The target was a carrier domain-containing protein from Pseudomonadota.

Target sequence: MSEIETIVRRHLAETAGKDAAAAAALPLDADLVYDLGLTSLDLIVLMSTVCESAGVPLTEFTEDDLAALRTARDIVGLLSSKAVT

Starting minibinder: NSPLEKARELKKKRKAFYLRLFLRALKRAQRMLAKKDEVTDEVIDEVVDSLYEDSLKDALEFAKENGIKDVKAVEREVQYVLDKLKEVLKRQ

This is the structural model for those sequences.
């Protein structure tokens, strides 16, 4: 499991109100809105915190990038494309 | 088709809208702050507060286009997004 994936899973679990052990079990391909029930405000918090933790400025992404996010795998993909590693 | 499906599709559209609004506001705020000699919490508050009217106008247009009638809820959501923006900028 990559460092980016670990960061995303941790913050997704926190946003969904789950503990760290549950983070590893969260499905990356689940729809953040339909399957996991996150609101738009939850997603703003999630994106800002994962970007901070990964060291990727949120402004590296386009509005279209963010609007098209559907799953945690999408977030991992966006962060991985900009990560300094 | 179903009322549940329509509610889920609206939630998806709201997600896309508010993520776009947040990123746009962040980029504009950062450009404004880059022009300041000193960036304090007060300056950040002033810059972000200056974005409220345009952000609310956009959100109310979105609400109208999508049948959202609760104007007070839209005002609260915009304020919440801008308050989060202040937090993000102050941590930088």
């Amino acid at each position: 499991m990559s460092e980016i994936e670990t960061i995303v899973r941790r913050h997704l679990a926190e946003t969904a109100g789950k503990d760290a052990a549950a983070a590893a079990a969260l499905p990356l391909d689940a729809d953040l809105v339909y399957d996991l029930g996150l609101t738009s405000l939850d997603l703003i918090v999630l994106m800002s915190t994962v970007c901070e933790s990964a060291g990727v400025p949120l402004t590296e992404f386009t509005e279209d990038d963010l609007a098209a996010l559907r799953t945690a795998r999408d977030i991992v993909g966006l962060l991985s494309s900009k990560a300094v590693t | 088709n179903s009322p549940l499906e329509k509610a889920r599709e609206l939630k998806k559209k709201r997600k896309a809208f508010y993520l776009r609004l947040f990123l746009r506001a962040l980029k504009r705020a950062q450009r404004m702050l880059a022009k300041k000699d000193e960036v304090t919490d007060e300056v950040i508050d002033e810059v972000v507060d200056s974005l409220y009217e345009d952000s609310l106008k956009d959100a109310l247009e979105f609400a109208k286009e999508n049948g959202i009638k609760d104007v007070k809820a839209v005002e609260r959501e915009v304020q919440y997004v801008l308050d989060k923006l202040k937090e993000v900028l102050k941590r930088q």

None of these binders was made or assayed; all structures and binding outcomes are predictions.

The first design made the change K15I in the binder's helix 1, where Lys15 lay against target Val33 and Leu43 and hydrogen-bonded to the backbone of Ala67 and Leu69. Predicted binding rose, and this design became the incumbent. Ile15 touched target Val33 and Ser40, suggesting that a nonpolar side chain here was worth more than the lost hydrogen bonds.

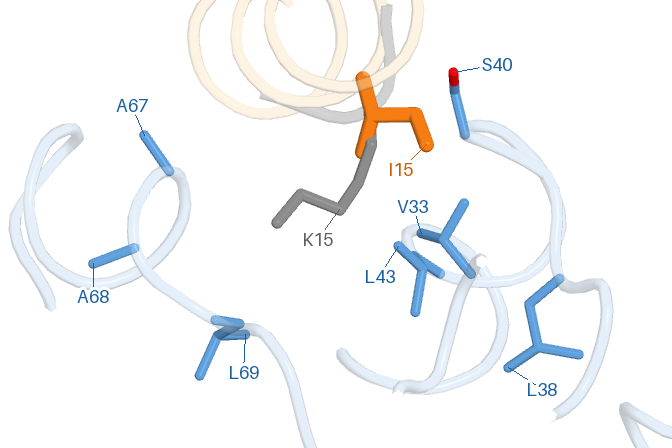
K15I, with the old side chain in gray, the new one in orange, and target residues including Val33, Ser40 and Leu43 in blue. Each close-up shows one of several predicted models, with close polar atoms joined by dashes; the description keeps to bonds found in a majority of the models.

K27D replaced a helix 1 lysine that rested on target Thr59 and hydrogen-bonded to the Phe61 backbone. In its presence, modelled binding appeared greatly diminished, so Lys27 stayed. No reliable pose emerged, perhaps because aspartate cannot donate a hydrogen bond to a backbone carbonyl.

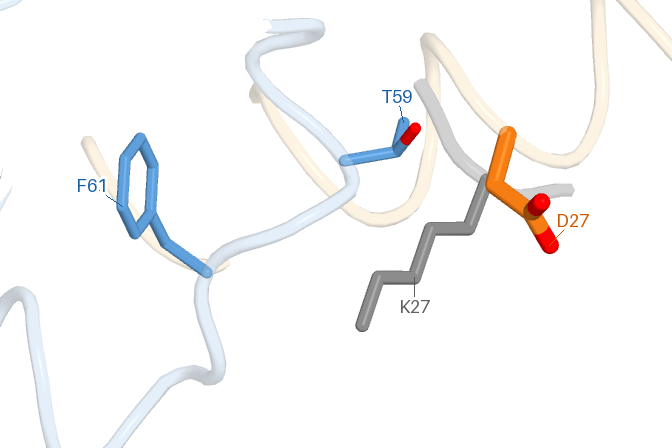
K27D beside target Thr59 and Phe61.

K27Q put a neutral amide in place of the same lysine, by target Thr59 and Phe61. In predicted binding, it was a long step backward from the incumbent. The complex was again uncertain. Avoiding negative charge was not enough, so the site probably needed lysine's reach or positive charge.

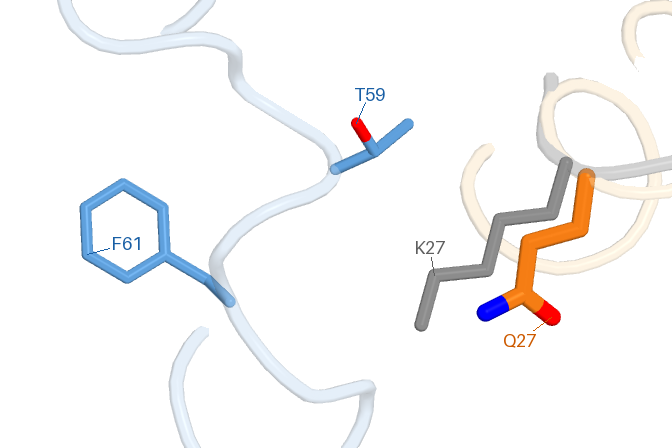
K27Q laid onto the earlier design's pose, with target Thr59 and Phe61.

E77T altered a helix 3 glutamate that had no consistent target partner in the incumbent. The computed outcome was a wash, and the change was set aside. Thr77 found no partner either, which may explain the indifference, although binder Leu23 lost contact with target Thr59.

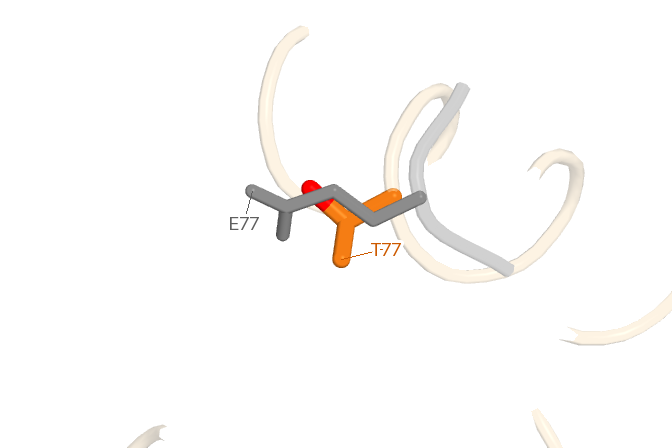
E77T, with no target residue near enough to draw.

F22M exchanged a helix 1 ring that sat against target Ile44 and Leu58. Bearing this substitution, the binder was predicted to bind far less strongly, and Phe22 was retained. The variant could not be placed with confidence. Flexible methionine, though also hydrophobic, presumably could not replace the broad, rigid ring.

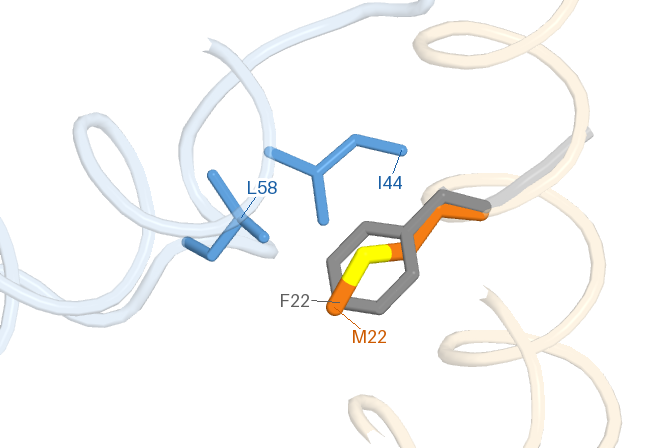
F22M with target Ile44 and Leu58.

V88T introduced a hydroxyl in helix 3, where Val88 only grazed target Ser48. With it installed, the design was expected to be an equivalent binder, and the incumbent stood. Thr88 brushed Ser48 just as lightly, so a swap of similar shape probably mattered little.

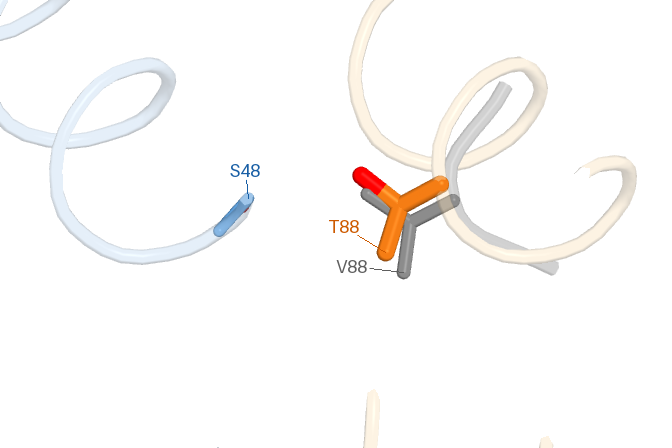
V88T near target Ser48.

L23S shortened a helix 1 leucine nestled among target Leu58, Thr59, Thr62, Glu63 and Leu66. Predicted binding dropped sharply, and the change was discarded. No dependable pose remained; a small polar serine likely left this hydrophobic contact unfilled.

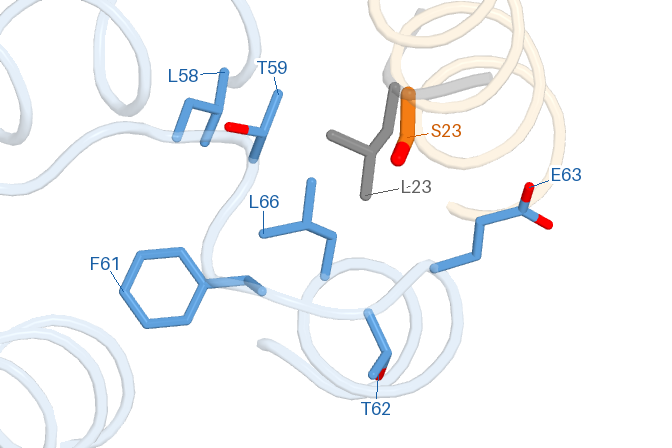
L23S laid onto the earlier design's pose, with target residues including Leu58, Thr62, Glu63 and Leu66.

A16G removed the helix 1 methyl group that met target Ala67. Computed binding appeared diminished, so Ala16 stayed. Gly16 hardly reached Ala67, and binder Arg20 lost its packing against target Asp64. Both the missing methyl and glycine's tendency to loosen helices may have contributed.

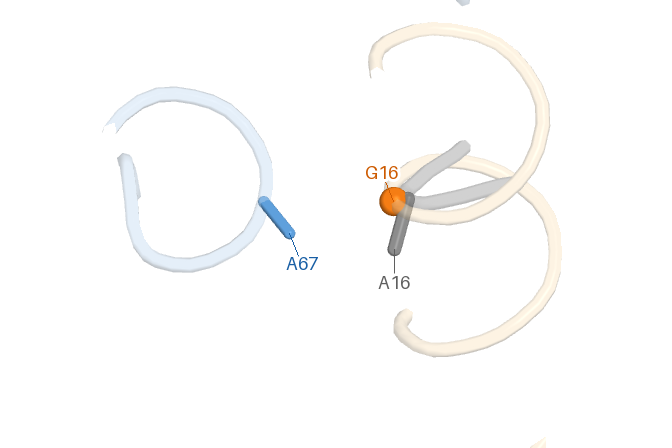
A16G opposite target Ala67.

L19F enlarged a helix 1 residue that contacted target Leu43, Ile44 and Leu66. In modelled binding, it was a step back from the incumbent and was not kept. Phe19 met target Ile44, Met47, Leu58 and Leu66 in a shifted pose. Binder Tyr18 and Glu77 gained target Leu41, and binder Phe22 gained Ser48, but binder Arg8 and Ile15 let go of target Tyr34 and Val33, respectively. The ring seemed to lever the binder away from that loop.

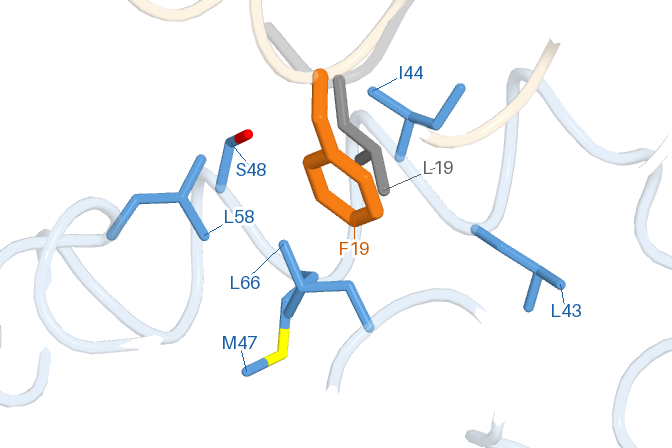
L19F, with the old binder laid onto the new pose, among target residues including Leu43, Ile44, Met47 and Leu66.

R20H replaced a helix 1 arginine that touched target Ala67 and formed salt bridges with Glu63 and Asp64. Against the incumbent, the predicted outcome was a heavy loss, and Arg20 remained. The model gave no trustworthy complex. Histidine, shorter and mostly neutral, probably could not engage the acidic pair.

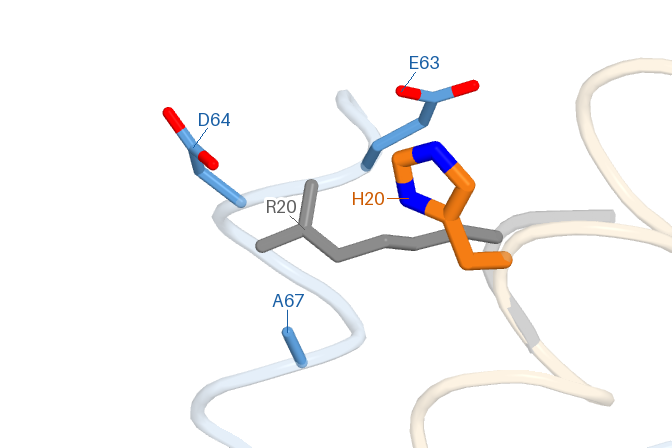
R20H with target Glu63, Asp64 and Ala67.

L26Y placed an aromatic ring in helix 1, where Leu26 leaned on target Leu58 and Thr59. Bearing it, the binder was predicted to bind more strongly, and L26Y joined K15I in the incumbent. Tyr26 kept the same partners, while binder Leu23 lost target Thr59. The ring may have covered the patch better, but the contacts alone did not explain the gain.

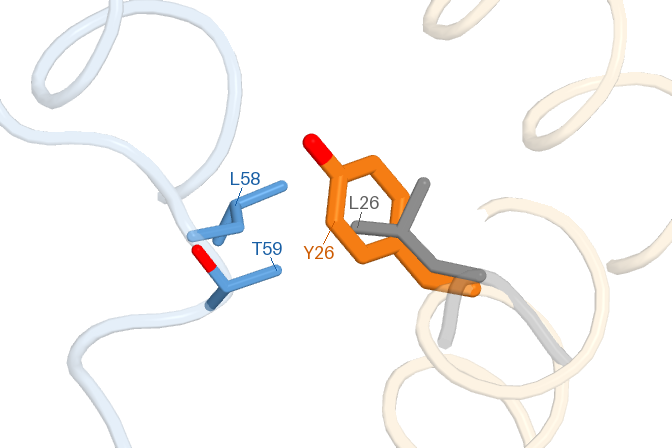
L26Y beside target Leu58 and Thr59.

L23T changed the leucine that now contacted target Leu58, Thr62, Glu63 and Leu66. With it installed, the design was expected to be a far inferior binder and was dropped. Its placement was unresolved. Like serine, threonine was probably too short and polar for this site.

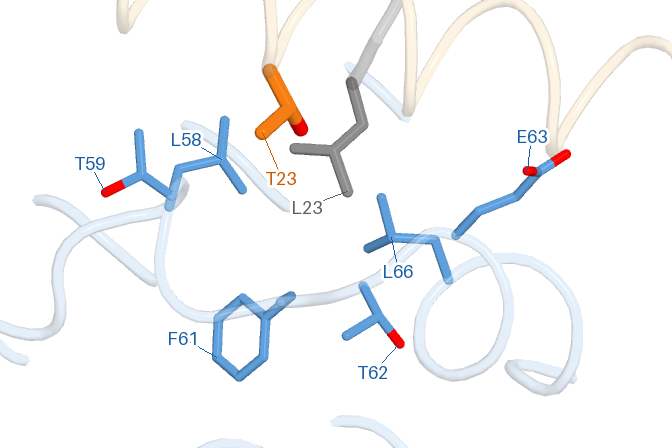
L23T among target residues including Leu58, Thr62, Glu63 and Leu66.

K11F swapped a helix 1 lysine lying along target Val33 and Tyr34. Computed binding fell steeply, so Lys11 was kept. There was no convincing pose to interpret, though a rigid ring may have fitted this loop less well than a flexible, charged chain.

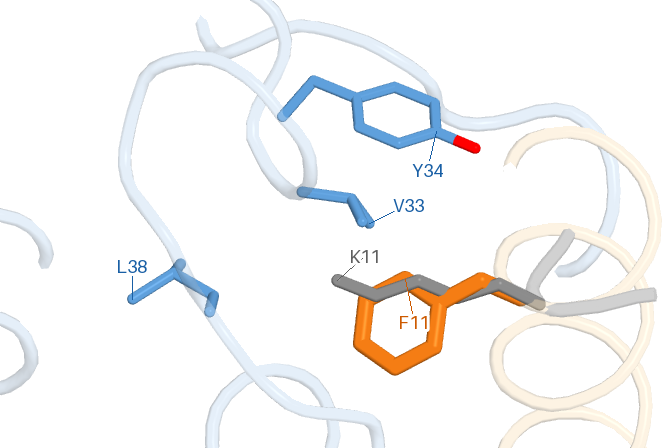
K11F with target Val33, Tyr34 and Leu38.

Y80G removed a helix 3 side chain that pressed on target Leu41. With this change, modelled binding appeared greatly enhanced, and it was carried forward. Gly80 scarcely touched Leu41. Binder Lys12 no longer sat near the like-charged target Arg70, and binder Leu19 lost target Ile44. The tyrosine had possibly crowded Leu41 and hindered seating of the helix.

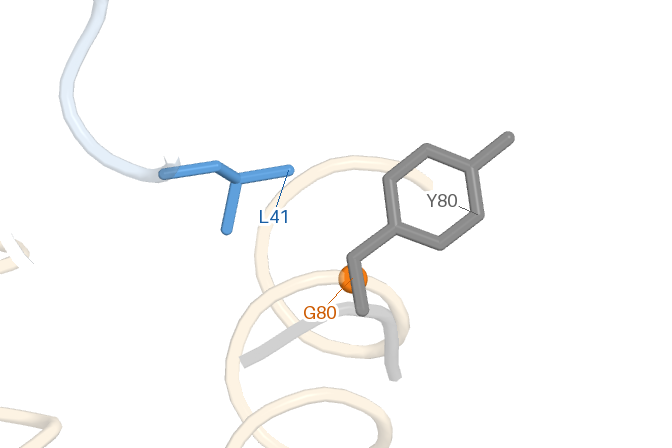
Y80G next to target Leu41.

I15V trimmed the helix 1 isoleucine, which by then touched only target Val33. In predicted binding, it was neither a gain nor a loss, and Ile15 stayed. Val15 held the same contact, and binder Leu19 regained target Ile44. Either branched hydrophobic residue seemed sufficient.

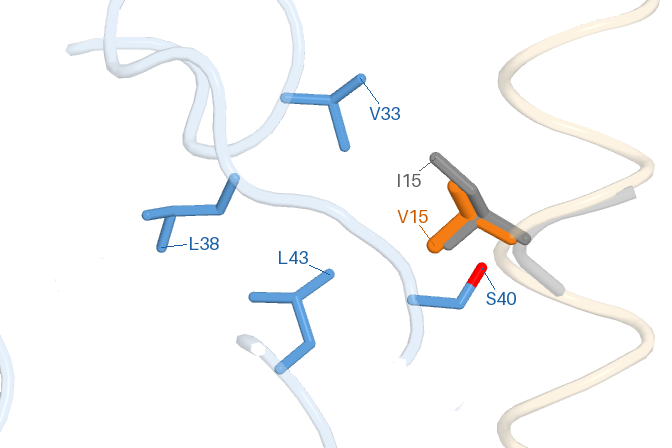
I15V with target Val33, Leu38, Ser40 and Leu43.

K84I replaced a helix 3 lysine that contacted target Val45. Relative to the incumbent, the computed outcome was a gain, and the change was adopted. Ile84 reached target Leu41, Ile44 and Val45, a nonpolar patch that likely preferred an uncharged partner. Binder Ile15 and Leu19 recovered target Ser40 and Ile44, respectively, although binder Val88 lost Ser48 and binder Lys12 again neared Arg70.

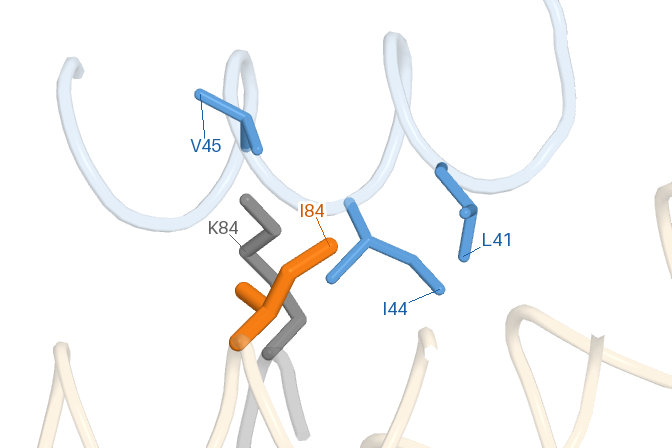
K84I with target Leu41, Ile44 and Val45.

K69E reversed the charge of a binder loop residue with no lasting target contact. Bearing it, the binder was predicted to bind about as strongly as before, and the incumbent stood. Glu69 also stayed clear of the target, presumably too distant for its charge to matter.

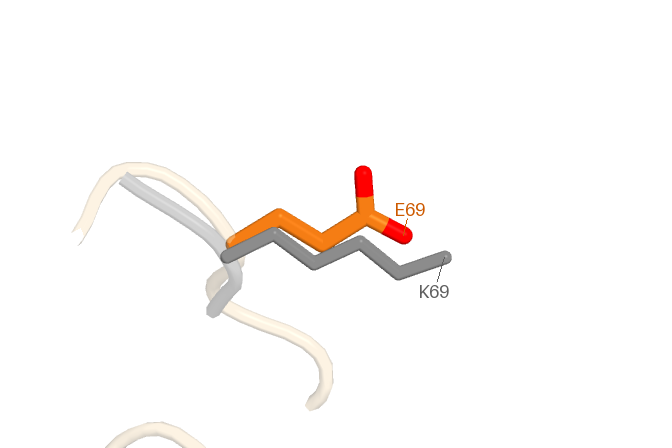
K69E, with no target residue within drawing range.

G80I added a branched side chain where the helix 3 glycine just skimmed target Leu41. With it installed, the design was expected to be a much poorer binder, so Gly80 remained. Ile80 packed against Leu41, and binder Val88 regained target Ser48. Added contact did not help: as with tyrosine, bulk here probably obstructed the fit.

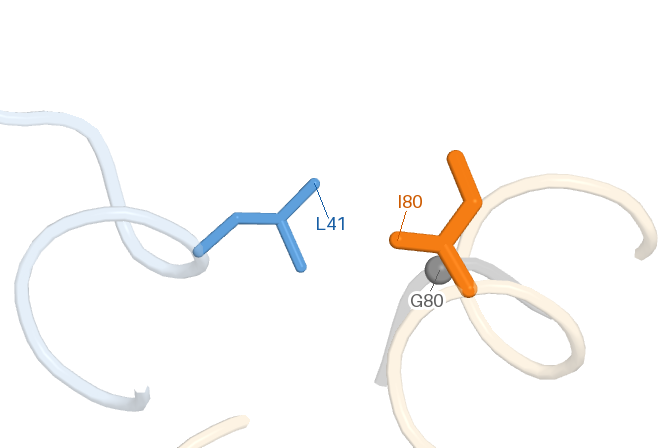
G80I next to target Leu41.

The best design was K15I+L26Y+Y80G+K84I, with a confidently modelled interface and predicted binding far better than that of the start.

Final sequence: NSPLEKARELKKKRIAFYLRLFLRAYKRAQRMLAKKDEVTDEVIDEVVDSLYEDSLKDALEFAKENGIKDVKAVEREVQGVLDILKEVLKRQ

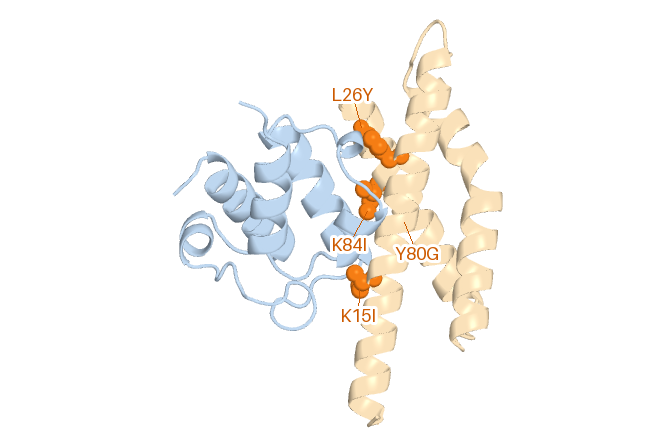
The whole final complex, with the target in pale blue, the binder in pale orange and the side chains that differ from the start as orange spheres.

The predictions favored a binder whose helix 1 laid a hydrophobic strip across target Leu43, Ile44, Leu58 and Leu66, using leucine at 19 and 23 and phenylalanine at 22. Around that strip, they preferred isoleucine or valine at 15 against target Val33, alanine at 16 against Ala67, and tyrosine at 26 over Leu58 and Thr59. Long, positively charged side chains suited the margins: binder Arg20 at target Glu63 and Asp64, binder Lys27 at the Phe61 backbone, and binder Lys11 along Val33 and Tyr34. On helix 3, they favored isoleucine at 84 for target Leu41, Ile44 and Val45, with glycine at 80 leaving room beside Leu41.

The predictions disfavored bulk at binder position 80, phenylalanine at 11 or 19, methionine at 22, small polar residues at 23, glycine at 16, and shorter, neutral or acidic replacements at 20 or 27. The changes tried at 69, 77 and 88 made little predicted difference.